Interviewer: What does the starting design look like on its target, a type-4 uracil-DNA glycosylase from Gammaproteobacteria?

The target: MPAHRIPSAPTTPLAKPVDTVPSGTLTALRAQAQDCRRCDLWKPATQVVFGAGPARAPLMIIGEQPGDQEDQQGRPFVGPAGQLLGTLMADAGLDPAMAYVTNTVKHFKFVPRGKRRLHQRATAGEQAACRPWLAAELLRVRPRIVLALGAMAAQTLFGNAFRLTTERGQWRALDGRTTALASWHPSAILRMREPDRTATRALLREDLAQVAAALDNLR

The 67-residue minibinder: MKTKEEKLEELKKLQKLYKEGKITADELVELIKEKVGLGYFQAFVAVMKAIEDDEDLSEIYDEYFNK

Folding the sequences together gives this model.
Amino acid sequence: MPAHRIPSAPTTPLAKPVDTVPSGTLTALRAQAQDCRRCDLWKPATQVVFGAGPARAPLMIIGEQPGDQEDQQGRPFVGPAGQLLGTLMADAGLDPAMAYVTNTVKHFKFVPRGKRRLHQRATAGEQAACRPWLAAELLRVRPRIVLALGAMAAQTLFGNAFRLTTERGQWRALDGRTTALASWHPSAILRMREPDRTATRALLREDLAQVAAALDNLR
Amino acid sequence: MKTKEEKLEELKKLQKLYKEGKITADELVELIKEKVGLGYFQAFVAVMKAIEDDEDLSEIYDEYFNK
Repeated sequence: MPAHRIPSAPTTPLAKPVDTVPSGTLTALRAQAQDCRRCDLWKPATQVVFGAGPARAPLMIIGEQPGDQEDQQGRPFVGPAGQLLGTLMADAGLDPAMAYVTNTVKHFKFVPRGKRRLHQRATAGEQAACRPWLAAELLRVRPRIVLALGAMAAQTLFGNAFRLTTERGQWRALDGRTTALASWHPSAILRMREPDRTATRALLREDLAQVAAALDNLR
Repeated sequence: MKTKEEKLEELKKLQKLYKEGKITADELVELIKEKVGLGYFQAFVAVMKAIEDDEDLSEIYDEYFNK
């Protein structure tokens, strides 16, 4: 038996305790995530928004965090950004049935503004607390291809020095089995002014076409 | 920006803390991401392999991080 198989826990915790990566089937993980208290985002949110899609999908798409519609419906990428993504995937010939879709952070973060809920970016601490769910999803789905949408997702995969503007659209190995590509998040495109919106939309479509081609090469 | 040699030395220090029981495997992965500046998933997979196979992170660096 390997001598390192049972590491001892530290006697003095770090400033913020972290949990082990959860285990189980995707169904069990999704159920466990309903009760997640790893950060405070569960308190104001309606529900956790866990990943969705085929359990053995060859493609995993990783966004940043749920928005208002995702929070209400409990599913990733169902709001305006998700609709744009779906349109561009269809244009690029990328079949959504090939993809498990998730986010780096699983709870909607917002501040109330009148009758609306204004989206807020998760802090580094909130992101770190949520990352074990992403690790569990990657271990269970075991995709061959990963698409990271937005800087938060890309930096999670490639390190904090990664810069989306100069490094998107370039394949990078994650391990001996999985390759990854980063591109613009659709929500960022929706907030851009012309001509940047049209130009950046074309870049995302090009990156999606690369993903579609890579999936075809796996067959 | 750290050089490859500086990253390898940091990996050795962090893995030693883990082997001494001063940090958990989860803490090791996060510290690699934050202090060494490497990707979270690459760090996670490398740590799991190093634990399973009793390997040094510094010796498997090129397999997981130098791409």

Designer: The structures and binding changes here are all computed, and none is measured. Binder helix 3 lays Y40, F41 and F44 across a largely hydrophobic patch that includes target A135, L138 and L139, while binder Q42 hydrogen-bonds to the backbone of target A173. From helix 2, D26 meets target V18 and T20, and binder E30 and E34 form salt bridges with target R131.

Interviewer: Binder Y40 rests on target R131, A135 and T156, sharing a backbone hydrogen bond with T156. What does Y40H do?

Designer: It is predicted to weaken binding, so tyrosine stays. The mutant cannot be placed reliably, but a smaller, more polar ring may cover this patch less well.

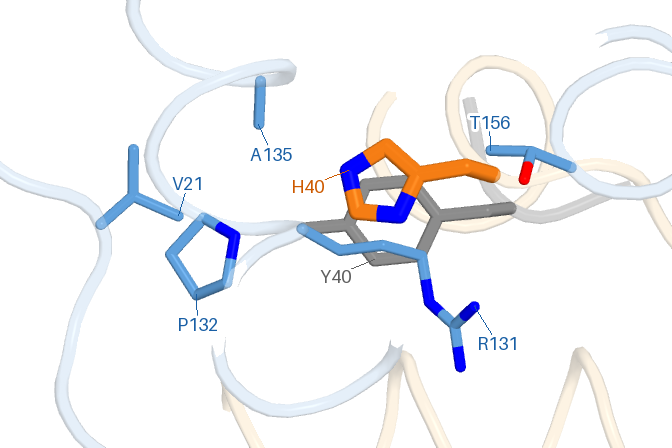
Y40H laid onto the earlier pose, with the old side chain gray, the new one orange and target residues, including R131, A135 and T156, blue. Dashes in these pictures mark polar contacts in a single prediction; a bond that most other predictions lack is treated as absent in the text.

Interviewer: And K22H, at a loop lysine that grazes target P10?

Designer: Predicted binding is unchanged, and lysine remains. Histidine finds no lasting partner, although the binder shifts and picks up contacts elsewhere. The position seems peripheral.

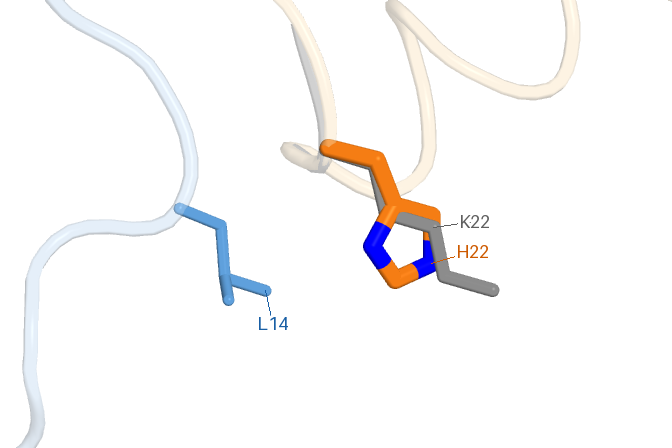
K22H near target L14, with the old binder laid onto the new pose.

Interviewer: In binder helix 4, Y64 just reaches target L174. What about Y64W?

Designer: Predicted affinity rises, making this the best design so far. Tryptophan lies against target D175 and G176, where its broad ring probably covers exposed loop backbone. The binder also shifts: F41 gains contacts with target L134, T156 and L157, while binder E30 loses its salt bridge.

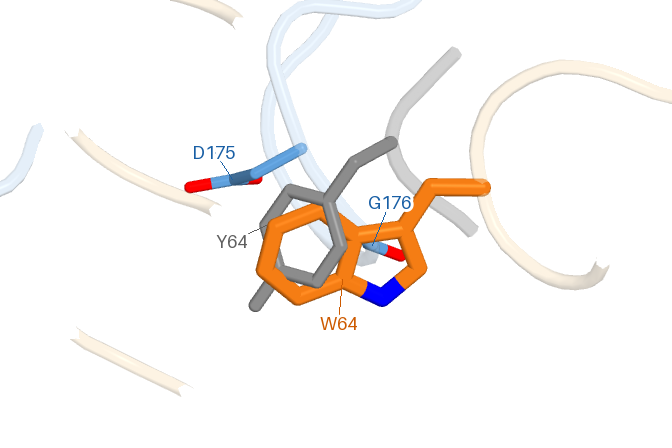
Y64W beside target D175 and G176, with the old binder laid onto the new pose.

Interviewer: Binder Y40 now sits on target R131 and A135, still bonded to the T156 backbone. How does Y40F compare?

Designer: Predicted binding holds steady, so tyrosine is retained. Phenylalanine makes the same contacts, suggesting that the hydrophobic ring matters more than the hydroxyl.

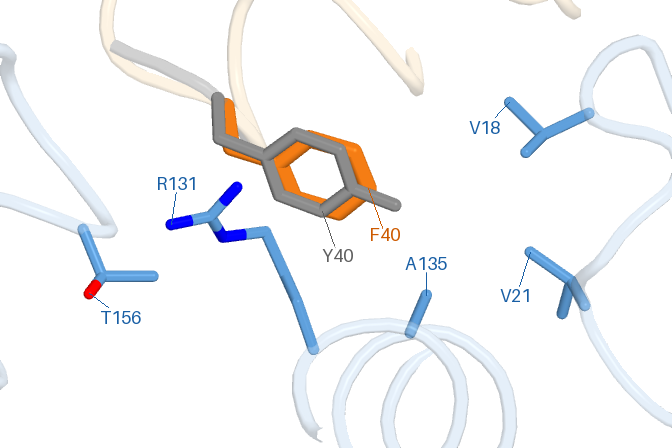
Y40F with target R131, A135 and T156.

Interviewer: What if W64N replaces the ring lying on target D175 and G176?

Designer: That mutant is a poorer predicted binder. Asparagine hydrogen-bonds to the backbone of target G176, but binder F65 loses touch with target A173. The bond apparently cannot repay the lost packing.

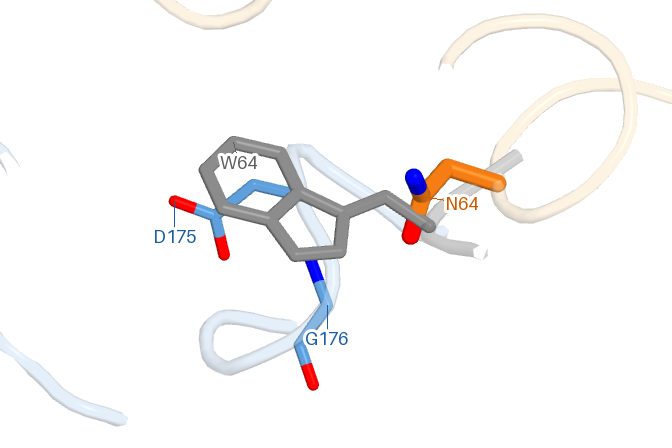
W64N beside target D175 and G176.

Interviewer: K33, in binder helix 2, is close to another positive charge, target R131. What comes of K33R?

Designer: Predicted affinity hardly moves, and lysine stays. Arginine leaves the same pairing of like charges in place.

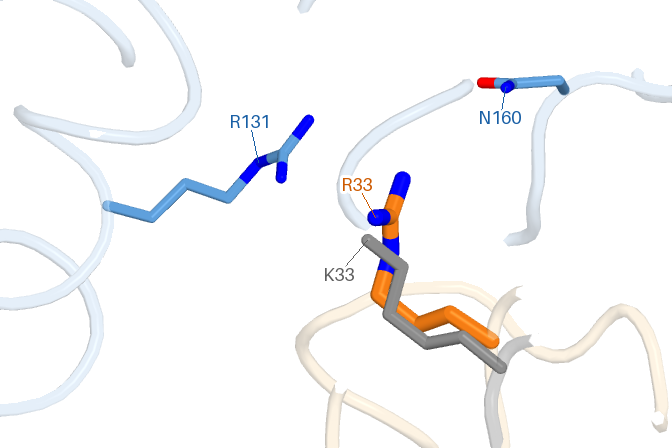
K33R near target R131 and N160.

Interviewer: G39, just before binder helix 3, skims target Q155 through G159. What about G39N?

Designer: Predicted binding is sharply reduced. No dependable bound arrangement emerges, so the cause is uncertain. There may be little room for a side chain, or the turn may need glycine's backbone freedom.

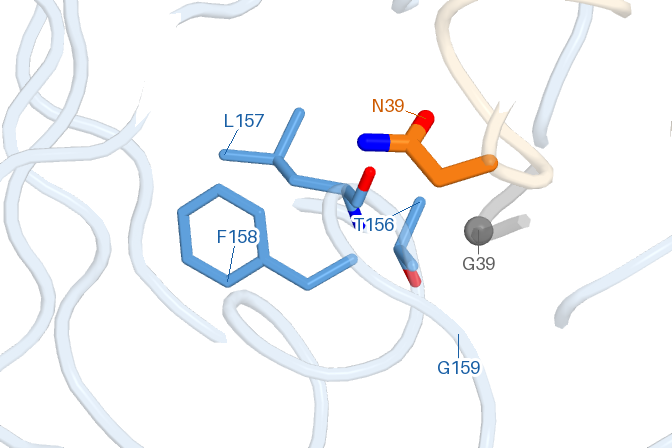
G39N alongside target T156 through G159.

Interviewer: V45, in binder helix 3, touches target D175. How does V45M fare?

Designer: It is a far better predicted binder and joins Y64W in the best design so far. Methionine still touches target D175, binder G39 gains a backbone hydrogen bond with target F158, and binder F41 reaches target R131, though some other contacts go. The longer, flexible side chain may seat the helix better.

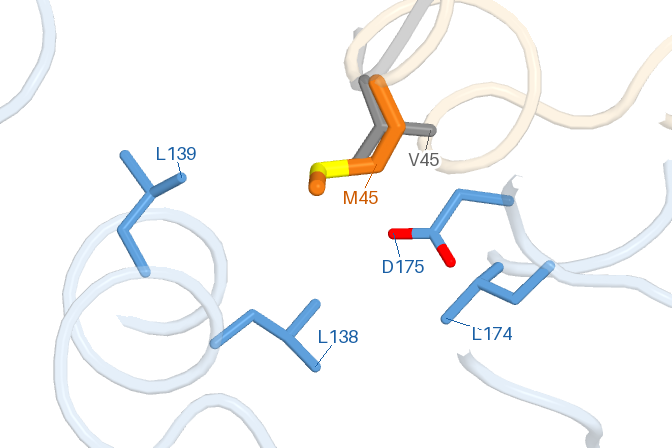
V45M among target L138, L139, L174 and D175.

Interviewer: With binder G39 now bonded to the backbone of target F158, what does G39F do?

Designer: Predicted affinity falls steeply. The ring leans on target F158, but the backbone bond is gone, the binder moves, and its Y40 loses the bond to target T156. As with asparagine, a side chain seems to disrupt the close approach of the backbones.

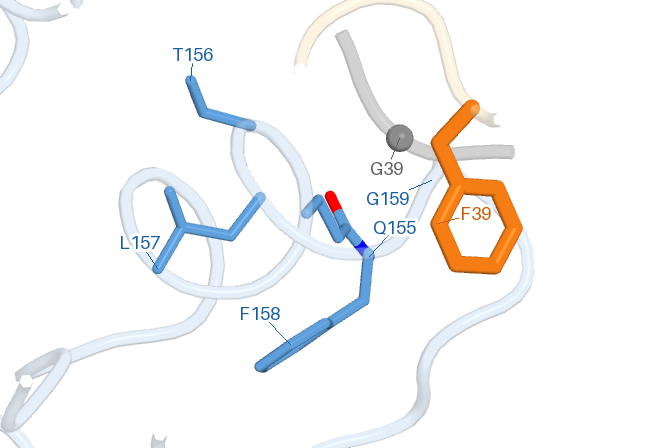
G39F alongside target Q155 through G159.

Interviewer: And D26Y, where binder helix 2 meets target T20?

Designer: It is predicted to diminish binding. Tyrosine touches target I6 as well as T20, but binder G39 and F41 lose their backbone bonds to the target. Bulk at the edge may unsettle the centre.

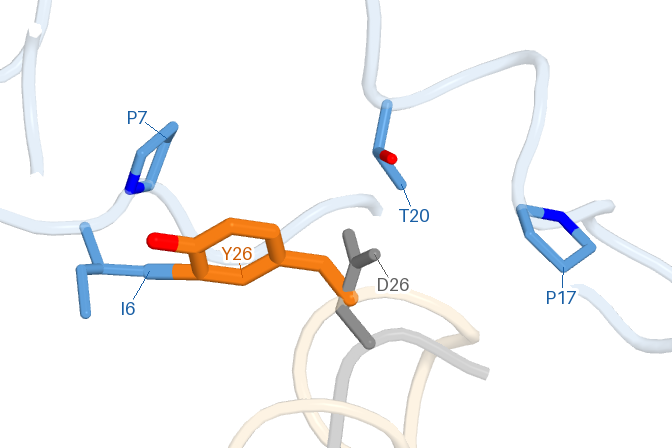
D26Y with target I6, P7, P17 and T20.

Interviewer: Binder W64 still covers target D175 and G176. What happens with W64R?

Designer: The mutant is a much poorer predicted binder. Arginine contacts target D175 without a salt bridge and leaves G176, while binder F65 loses target L174. A broad ring appears to suit this loop better than an opposite charge.

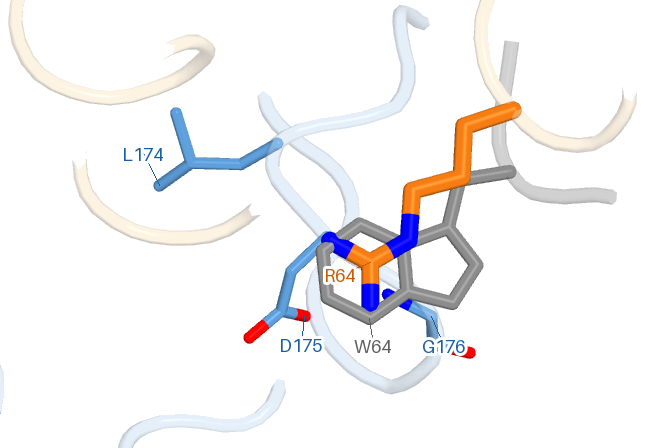
W64R beside target L174, D175 and G176.

Interviewer: What about K33D, reversing the binder's charge near target R131?

Designer: Predicted binding is essentially the same, so the mutation is not kept. Aspartate only brushes target R131, perhaps being too short to pair with it. Charge at this position seems to matter little.

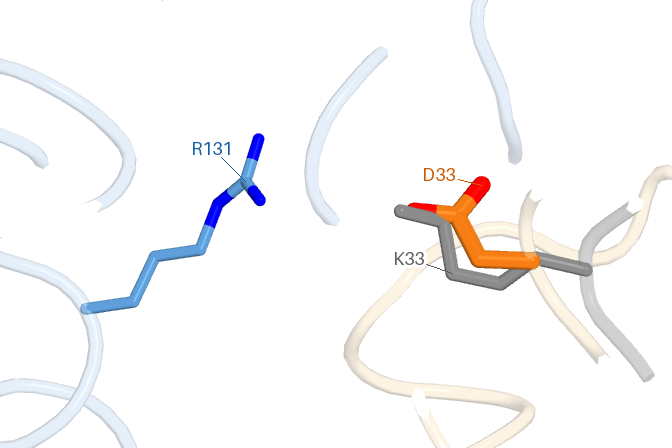
K33D near target R131.

Interviewer: Binder G21, in a loop, lightly touches target L14. Does G21S alter anything?

Designer: Predicted affinity stays level, and glycine remains. Serine makes no consistent contact with the target, which probably explains the indifference.

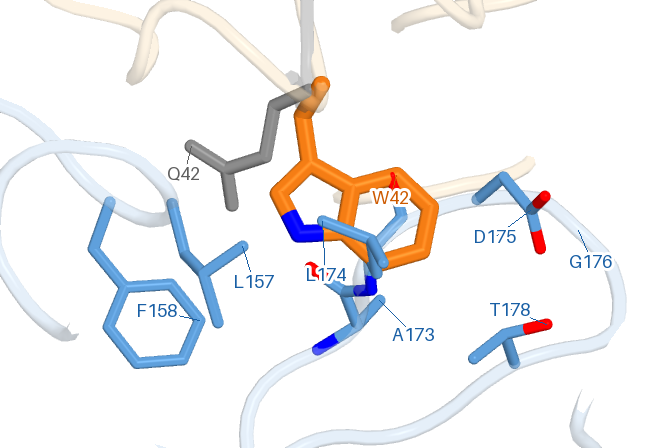
G21S near target P10 and L14.

Interviewer: F44, in binder helix 3, nestles among target P17, V21, A135 and L139. How about F44Y?

Designer: Predicted binding is reduced. Tyrosine keeps only target V21 and L139, the binder shifts, and its F41 loses the backbone bond to target T156. The hydroxyl is probably unwelcome in such nonpolar surroundings.

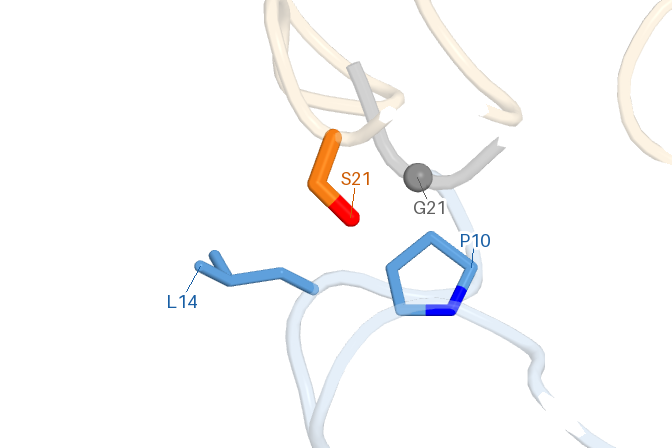
F44Y among target P17, V21, A135 and L139.

Interviewer: On the same helix, Q42 lies against target F158 and L174 and bonds to the A173 backbone. What does Q42W give?

Designer: It is predicted to weaken binding greatly, and the mutant has no trustworthy placement. Tryptophan is plausibly too bulky here and unable to reproduce glutamine's hydrogen bond.

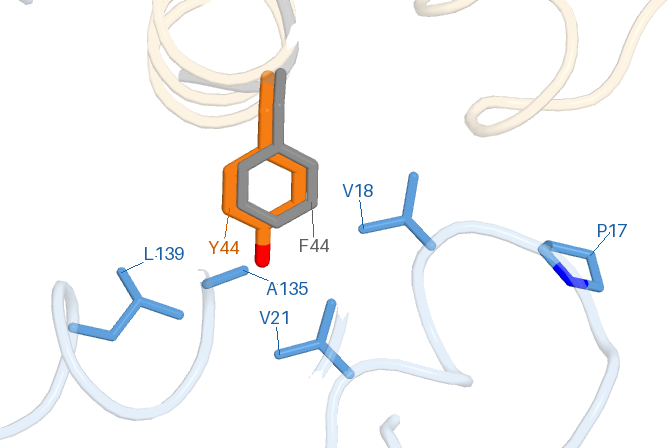
Q42W laid onto the earlier pose, near target F158, A173 and L174.

Interviewer: Binder F41 contacts target R131, L134, A135, L138, T156 and L157. What about F41L?

Designer: It is predicted to boost binding and is carried forward. Leucine keeps all those partners except R131, along with the backbone bond to target T156. Binder A25 and D26 gain contact with target V18, and D26 bonds to the backbone of target D19, though binder G39 loses its backbone bond. The smaller side chain may let helix 2 settle closer.

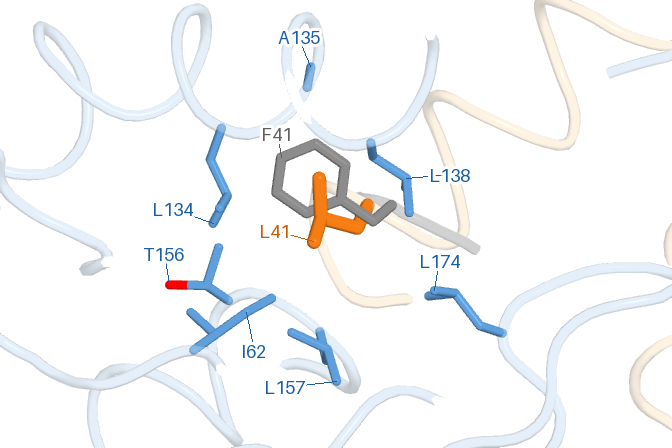
F41L among target L134, A135, L138, T156 and L157.

Interviewer: Which design comes out best overall?

Designer: F41L/V45M/Y64W, a far better predicted binder than the start. Its sequence is: MKTKEEKLEELKKLQKLYKEGKITADELVELIKEKVGLGYLQAFMAVMKAIEDDEDLSEIYDEWFNK

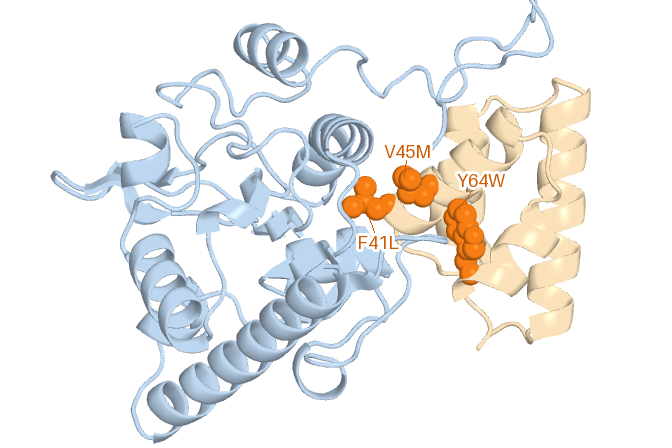
The final complex, with the target pale blue, the binder pale orange and the F41L/V45M/Y64W side chains as orange spheres.

Interviewer: So what does this target want from a binder?

Designer: The predictions favor a hydrophobic face on binder helix 3: tyrosine or phenylalanine at 40, leucine at 41, phenylalanine at 44 and methionine at 45, which ends up against target L138, L139 and D175. Hydrogen bonds locate that face, from the backbone at 40 and 41 to target T156 and from glutamine at 42 to target A173. Around it, they favor glycine at binder position 39, aspartate over tyrosine at 26, and tryptophan at 64 covering target D175 and G176.

On the binder, they argue against adding a side chain at 39, histidine at 40, a bulky ring at 42, a hydroxyl at 44, and polar or charged replacements at 64. The mutations tried at 21, 22 and 33 leave predicted binding much as it is.